The target is a peptidase, or possibly one domain of it: MMKLNNGGKLPNKFKIANQEITVIIEDSLPNNDYGYFCDATNTIKLARTVKSEYEGNVSMSDEQLRNTFYHELFHVFQFYYNNEFNEIQAQVYANFMCEFIETTEEPF

The starting minibinder: MEFKMNEEEQEAALAFLKIFKQIFKSMAEDEEEKEEIEEYFDEVIEEVKEDPSSVREVMMVFFLIYEEIFN

Folding the sequences together gives this model.
């Protein structure tokens, strides 16, 4: 198992397409979202907790935060380079990135 | 490496590669570099279309994007 804090921290900002993107982890987000990208502010927000109907507030694992980050990162790519959002693509991208990171712990 | 893409993953991978092509072209210094990038990605796209086990090529592109963003 690879933890985000041990295998690499999420960036708090980065640049792409000459845009500075900010990454913020908040306690919770509107609409009980796991995360979102706001193009008006160039900000990715990730939720530390979400509400479960049966579990109360559920704390997101480092693995879930990483998955959510790559999901929203792909929306940044879509926004600036394709002007189109697609949730299936973003989730497949997130799953591939997380799987790649987890499976490349050993050097080639 | 026994990782293989199903049809939905393959379609998504092709969409990734098209977007990533544009990202790398936008960072190109001149039109010659843009053409080289276009040609490279078109070859990778065709390889992915023909072989769903070509996930290694997709992951290498993901790695390159990751390095560009975080370095």

None of these binders has been made or tested; every structure and outcome is a computed prediction.

The first variant, F63W, enlarges a side chain in the binder's third helix that rests against target Phe100. With it, the modelled complex seems just as tightly bound, so the starting sequence remains the working design. Tryptophan also reaches target Ile101, Pro107 and Phe108, but covering this extra surface brings no evident benefit.

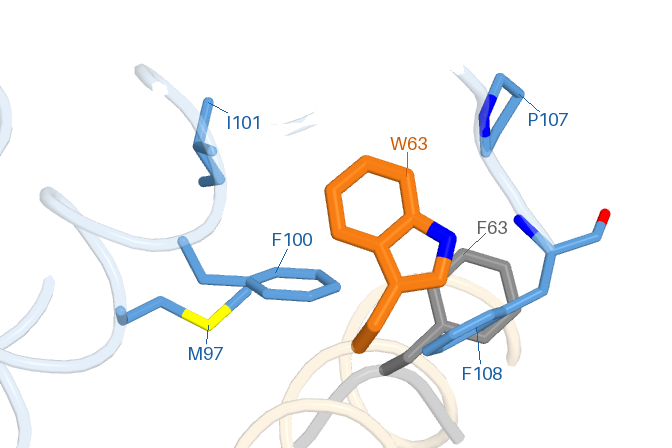
F63W near target Phe100, Ile101, Pro107 and Phe108, with the old side chain gray, the new one orange and target residues blue. Throughout, dashed lines are the polar contacts of just the one model drawn; the text follows the consensus of the predictions, so the two can differ.

In the binder's first helix, Q22K replaces a glutamine lying against target Tyr81. If it is introduced, binding is predicted to improve, and the mutation is kept. Lysine retains that contact and hydrogen-bonds to the target's Tyr81 backbone and Asn82. Its long chain probably brings a donor within reach of both.

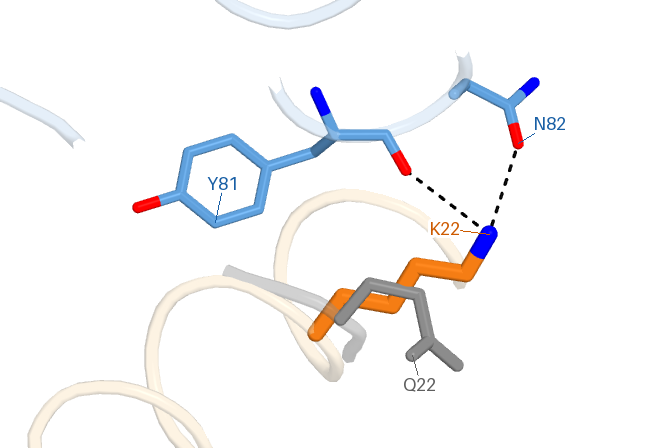
Q22K beside target Tyr81 and Asn82.

The next variant combines K22P, S26I, F62L and I69V. Binder Lys22 holds target Tyr81 and Asn82, and Ser26 hydrogen-bonds to the same tyrosine. Binder Phe62 meets target Tyr93, Phe96 and Met97, while Ile69 meets target Phe14, Ile16 and Phe77. The variant is predicted to associate less readily than the working design and is dropped. The hydrogen bonds vanish and Val69 keeps only target Phe14, though Leu62 retains its partners. Proline may also strain the helix, but no single mutation can be blamed.

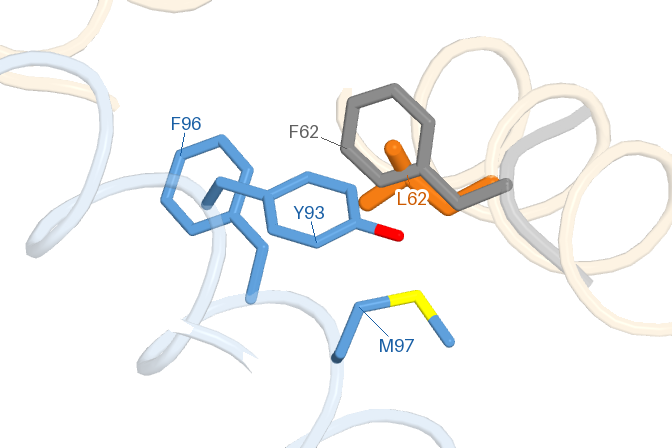
F62L among target Tyr93, Phe96 and Met97.

S26Y changes only the serine that hydrogen-bonds to target Tyr81. The modelled complex seems more loosely bound, so serine stays. The new ring touches Tyr81 without that bond, suggesting that bulk is a poor substitute for a small, well-placed hydroxyl.

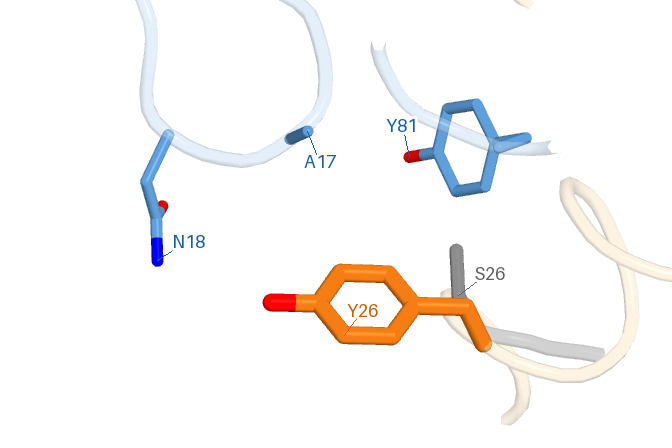
S26Y near target Ala17, Asn18 and Tyr81.

K22G removes the side chain that engages target Tyr81 and Asn82. If it goes in, binding is expected to weaken, so lysine remains. Glycine only grazes Tyr81. The lost hydrogen bonds are a likely cause, perhaps along with glycine's low preference for helices.

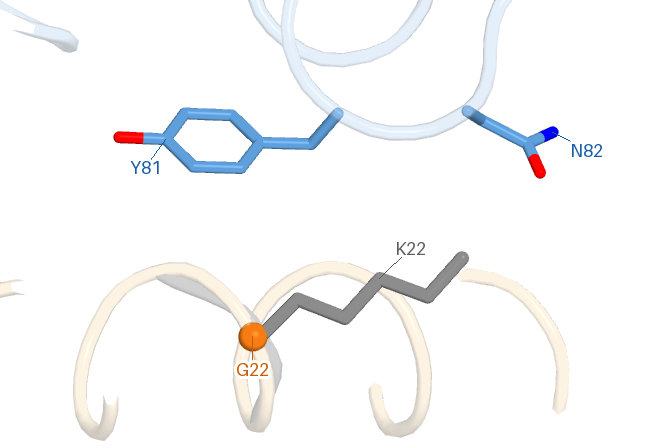
K22G beside target Tyr81 and Asn82.

E8Q neutralizes a first-helix glutamate that leans on target Ile88. This variant is predicted to associate about as readily as the working design and is not adopted. Glutamine makes the same contact, so the charge probably matters little.

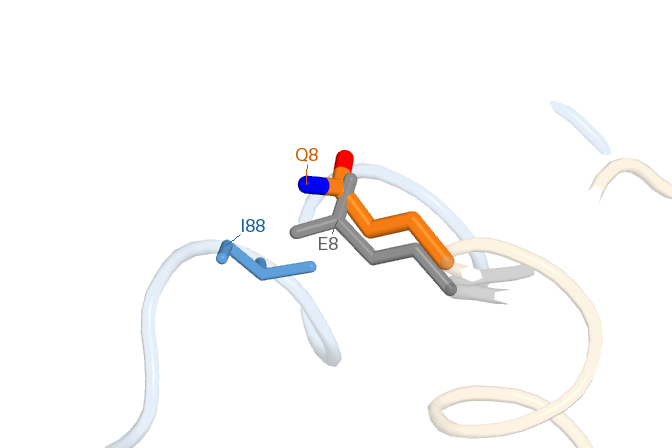
E8Q next to target Ile88.

M1Y, A12E, F16Y and I19Q come together. Binder Met1 brushes target Glu99 and Thr103, and Ala12 sits against target Gln89 and Val92. Binder Phe16 shares that last pair and meets target Phe74, Tyr93 and Phe96, while Ile19 touches target Phe74, Phe77 and Asn82. With these mutations, the computed complex seems far more loosely bound, and they are discarded. The binder cannot be placed reliably, leaving no contacts to interpret. Pushing polar groups into a largely hydrophobic surface is a plausible cause.

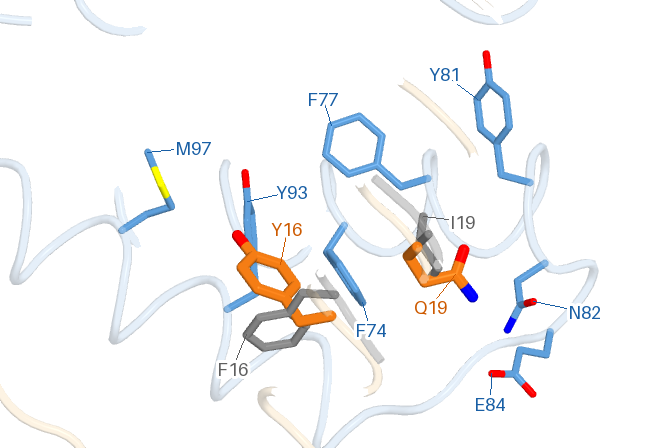
F16Y and I19Q laid onto the working design's pose, near target Phe74, Phe77, Asn82 and Tyr93.

F62M swaps the third-helix ring touching target Tyr93, Phe96 and Met97 for a flexible chain. Once it is introduced, predicted binding improves greatly, making this the working design. Methionine keeps the same partners, while binder Ile19, Val58 and Tyr66 gain contacts with target Gln78, Phe96 and Leu73, respectively. A slimmer, unbranched side chain may let both helices settle more snugly.

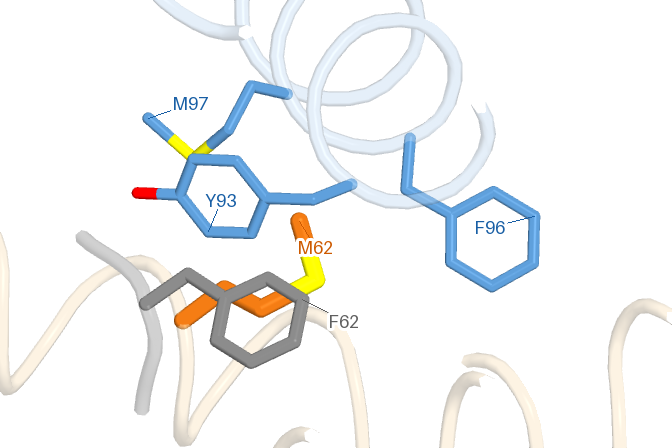
F62M among target Tyr93, Phe96 and Met97.

Next come F16I, M59L, M60R and F63W. Binder Phe16 touches target Phe74, Val92, Tyr93 and Phe96; Met59 touches target Phe96, Glu99 and Phe100; Met60 has no stable partner; and Phe63 meets target Phe100. The variant is predicted to associate more readily, and all four carry forward. Ile16 keeps target Phe74 and Tyr93, Leu59 keeps target Phe96 and Phe100, Trp63 stays on Phe100, and Arg60 remains unpartnered. These contacts do not explain the gain or show which mutation supplies it.

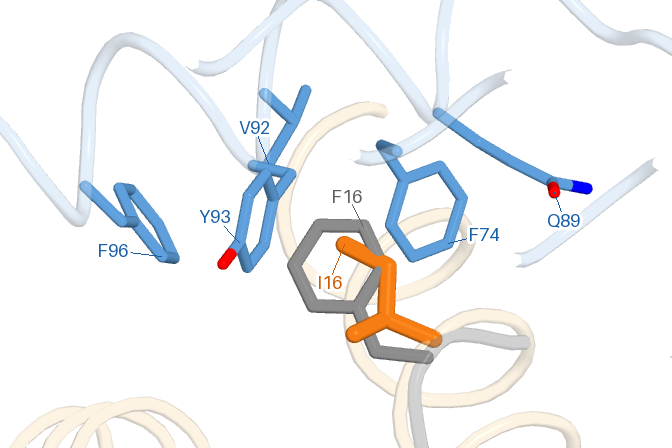
Binder F16I near target Phe74, Val92, Tyr93 and Phe96.

F70Q puts an amide near the end of the third helix, where the ring meets target Pro11, Phe14 and Leu73. With it, the modelled complex seems looser, so phenylalanine stays. Glutamine merely skims target Met1 and Pro11, and is probably too polar for this greasy patch.

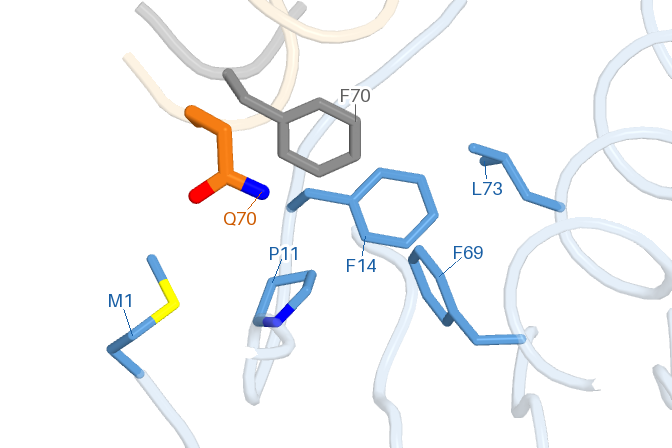
F70Q near target Met1, Pro11, Phe14 and Leu73.

L59I and W63Y alter two binder residues touching target Phe100, with Leu59 also against target Phe96. If both are introduced, binding is expected to stay about the same, and neither is kept. Ile59 adds target Ile101, while Tyr63 trades Phe100 for Ile101. This area appears to tolerate different hydrophobic shapes.

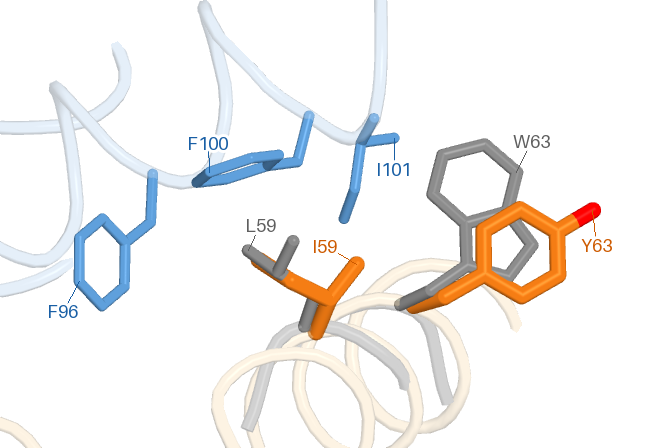
L59I and W63Y beside target Phe96, Phe100 and Ile101.

F3Y and S54A fall in binder loops, where Phe3 lightly touches target Glu99 and Ser54 has no lasting contact. The variant is predicted to associate more readily and becomes the working design. Tyr3 lies against target Phe96 and Phe100, while binder Leu59 gains target Ile101 and Trp63 loses Phe100. The better-seated ring could explain the gain, but Ala54, though still without a partner, could help indirectly.

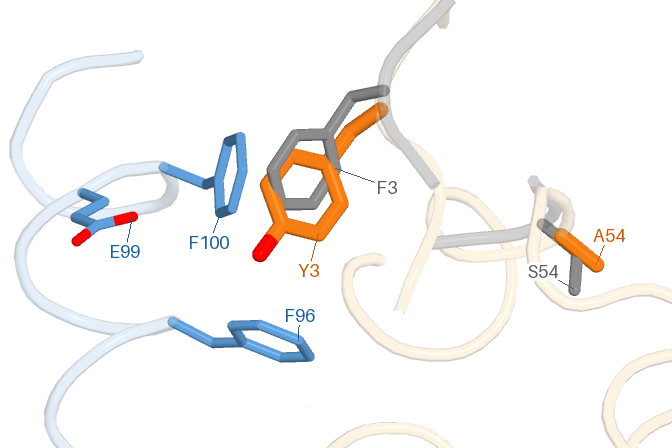
F3Y and S54A with target Phe96, Glu99 and Phe100.

E9A and I23M change the first helix, where Glu9 touches target Phe96 and Ile23 touches target Phe77 and Tyr81. With this pair, the modelled complex seems much more loosely bound, and both are dropped. Ala9 only brushes target Val92. Met23 keeps its partners and adds target Ile16, but binder Tyr3, Lys22 and Leu59 lose some packing. Either uncovering Phe96 or reshaping position 23 might be responsible.

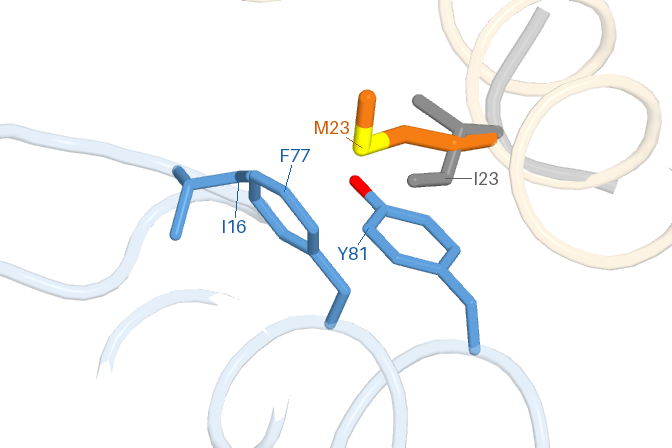
I23M among target Ile16, Phe77 and Tyr81.

K22R replaces the lysine that rests on target Tyr81 and hydrogen-bonds to target Asn82. If arginine goes in, predicted binding stays about level, so lysine is retained. Arginine makes both contacts and bonds to the Tyr81 backbone, suggesting that either long, positive donor can serve.

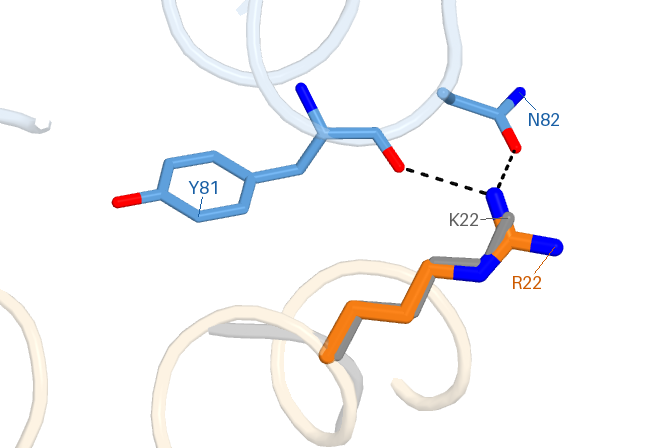
K22R beside target Tyr81 and Asn82.

A12R puts a long, charged side chain where a methyl group faces target Gln89 and Val92. The variant is predicted to associate far less readily and is set aside. No dependable binding arrangement emerges, but a reasonable inference is that this spot has no room for arginine. That would also fit the earlier variant containing A12E.

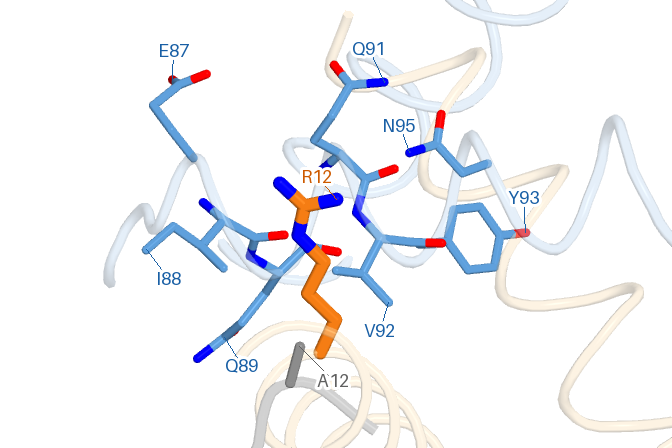
A12R laid onto the working design's pose, near target Ile88, Gln89 and Val92.

F70V shrinks the side chain now touching target Pro11, Phe14, Phe69 and Leu73. With valine, the modelled complex seems more loosely bound, and the mutation is rejected. Valine keeps every partner except Phe69, and binder Met62 loses target Met97. Together with F70Q, this suggests the patch needs reach as well as hydrophobicity.

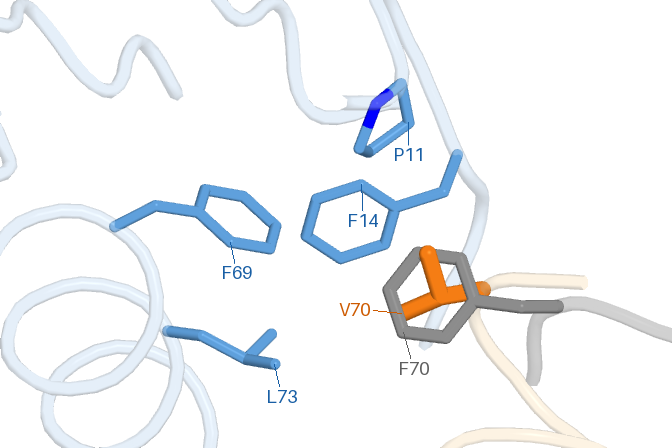
F70V among target Pro11, Phe14, Phe69 and Leu73.

The best design overall carries F3Y, F16I, Q22K, S54A, M59L, M60R, F62M and F63W. It is predicted to bind far better than the start, with a confidently modelled interface.

Its sequence: MEYKMNEEEQEAALAILKIFKKIFKSMAEDEEEKEEIEEYFDEVIEEVKEDPSAVREVLRVMWLIYEEIFN

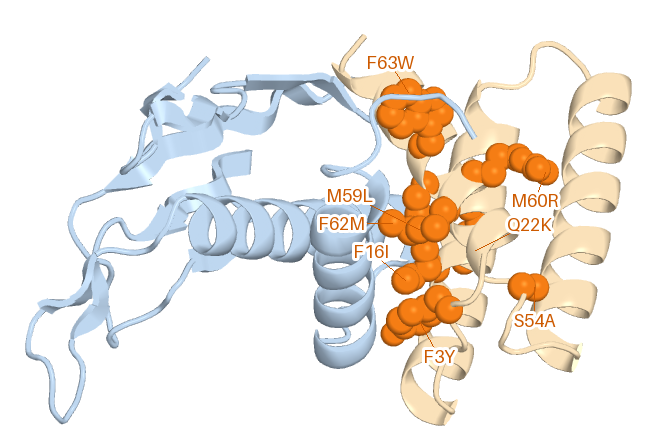
The whole final complex, with the target pale blue, the binder pale orange and side chains that differ from the start as orange spheres.

For this target, the predictions favor two helices presenting a well-fitted hydrophobic face. On the first, binder Ile16, Ile19, Phe20 and Ile23 cover target Phe74, Phe77, Tyr81 and Tyr93. Alongside them, the models prefer a small residue at binder position 12 and a long donor, lysine or arginine, at 22 to reach target Asn82. Serine fares better than tyrosine at 26.

On the third helix, they favor flexible methionine at 62 against target Tyr93, Phe96 and Met97, the clearest single gain, and a large hydrophobic ring at 70 near target Pro11 and Phe14. Binder positions 59 and 63 accept varied hydrophobic or aromatic side chains, and loop residue Tyr3 may help cover target Phe96 and Phe100.

The predictions argue against bulky, charged residues at binder position 12, removing the donor at 22, and small or polar residues at 70. Polar replacements at 16 and 19, and the E9A and I23M pair, also look risky, though they appear only in combinations. Fit seems to matter more than simply touching more of the target.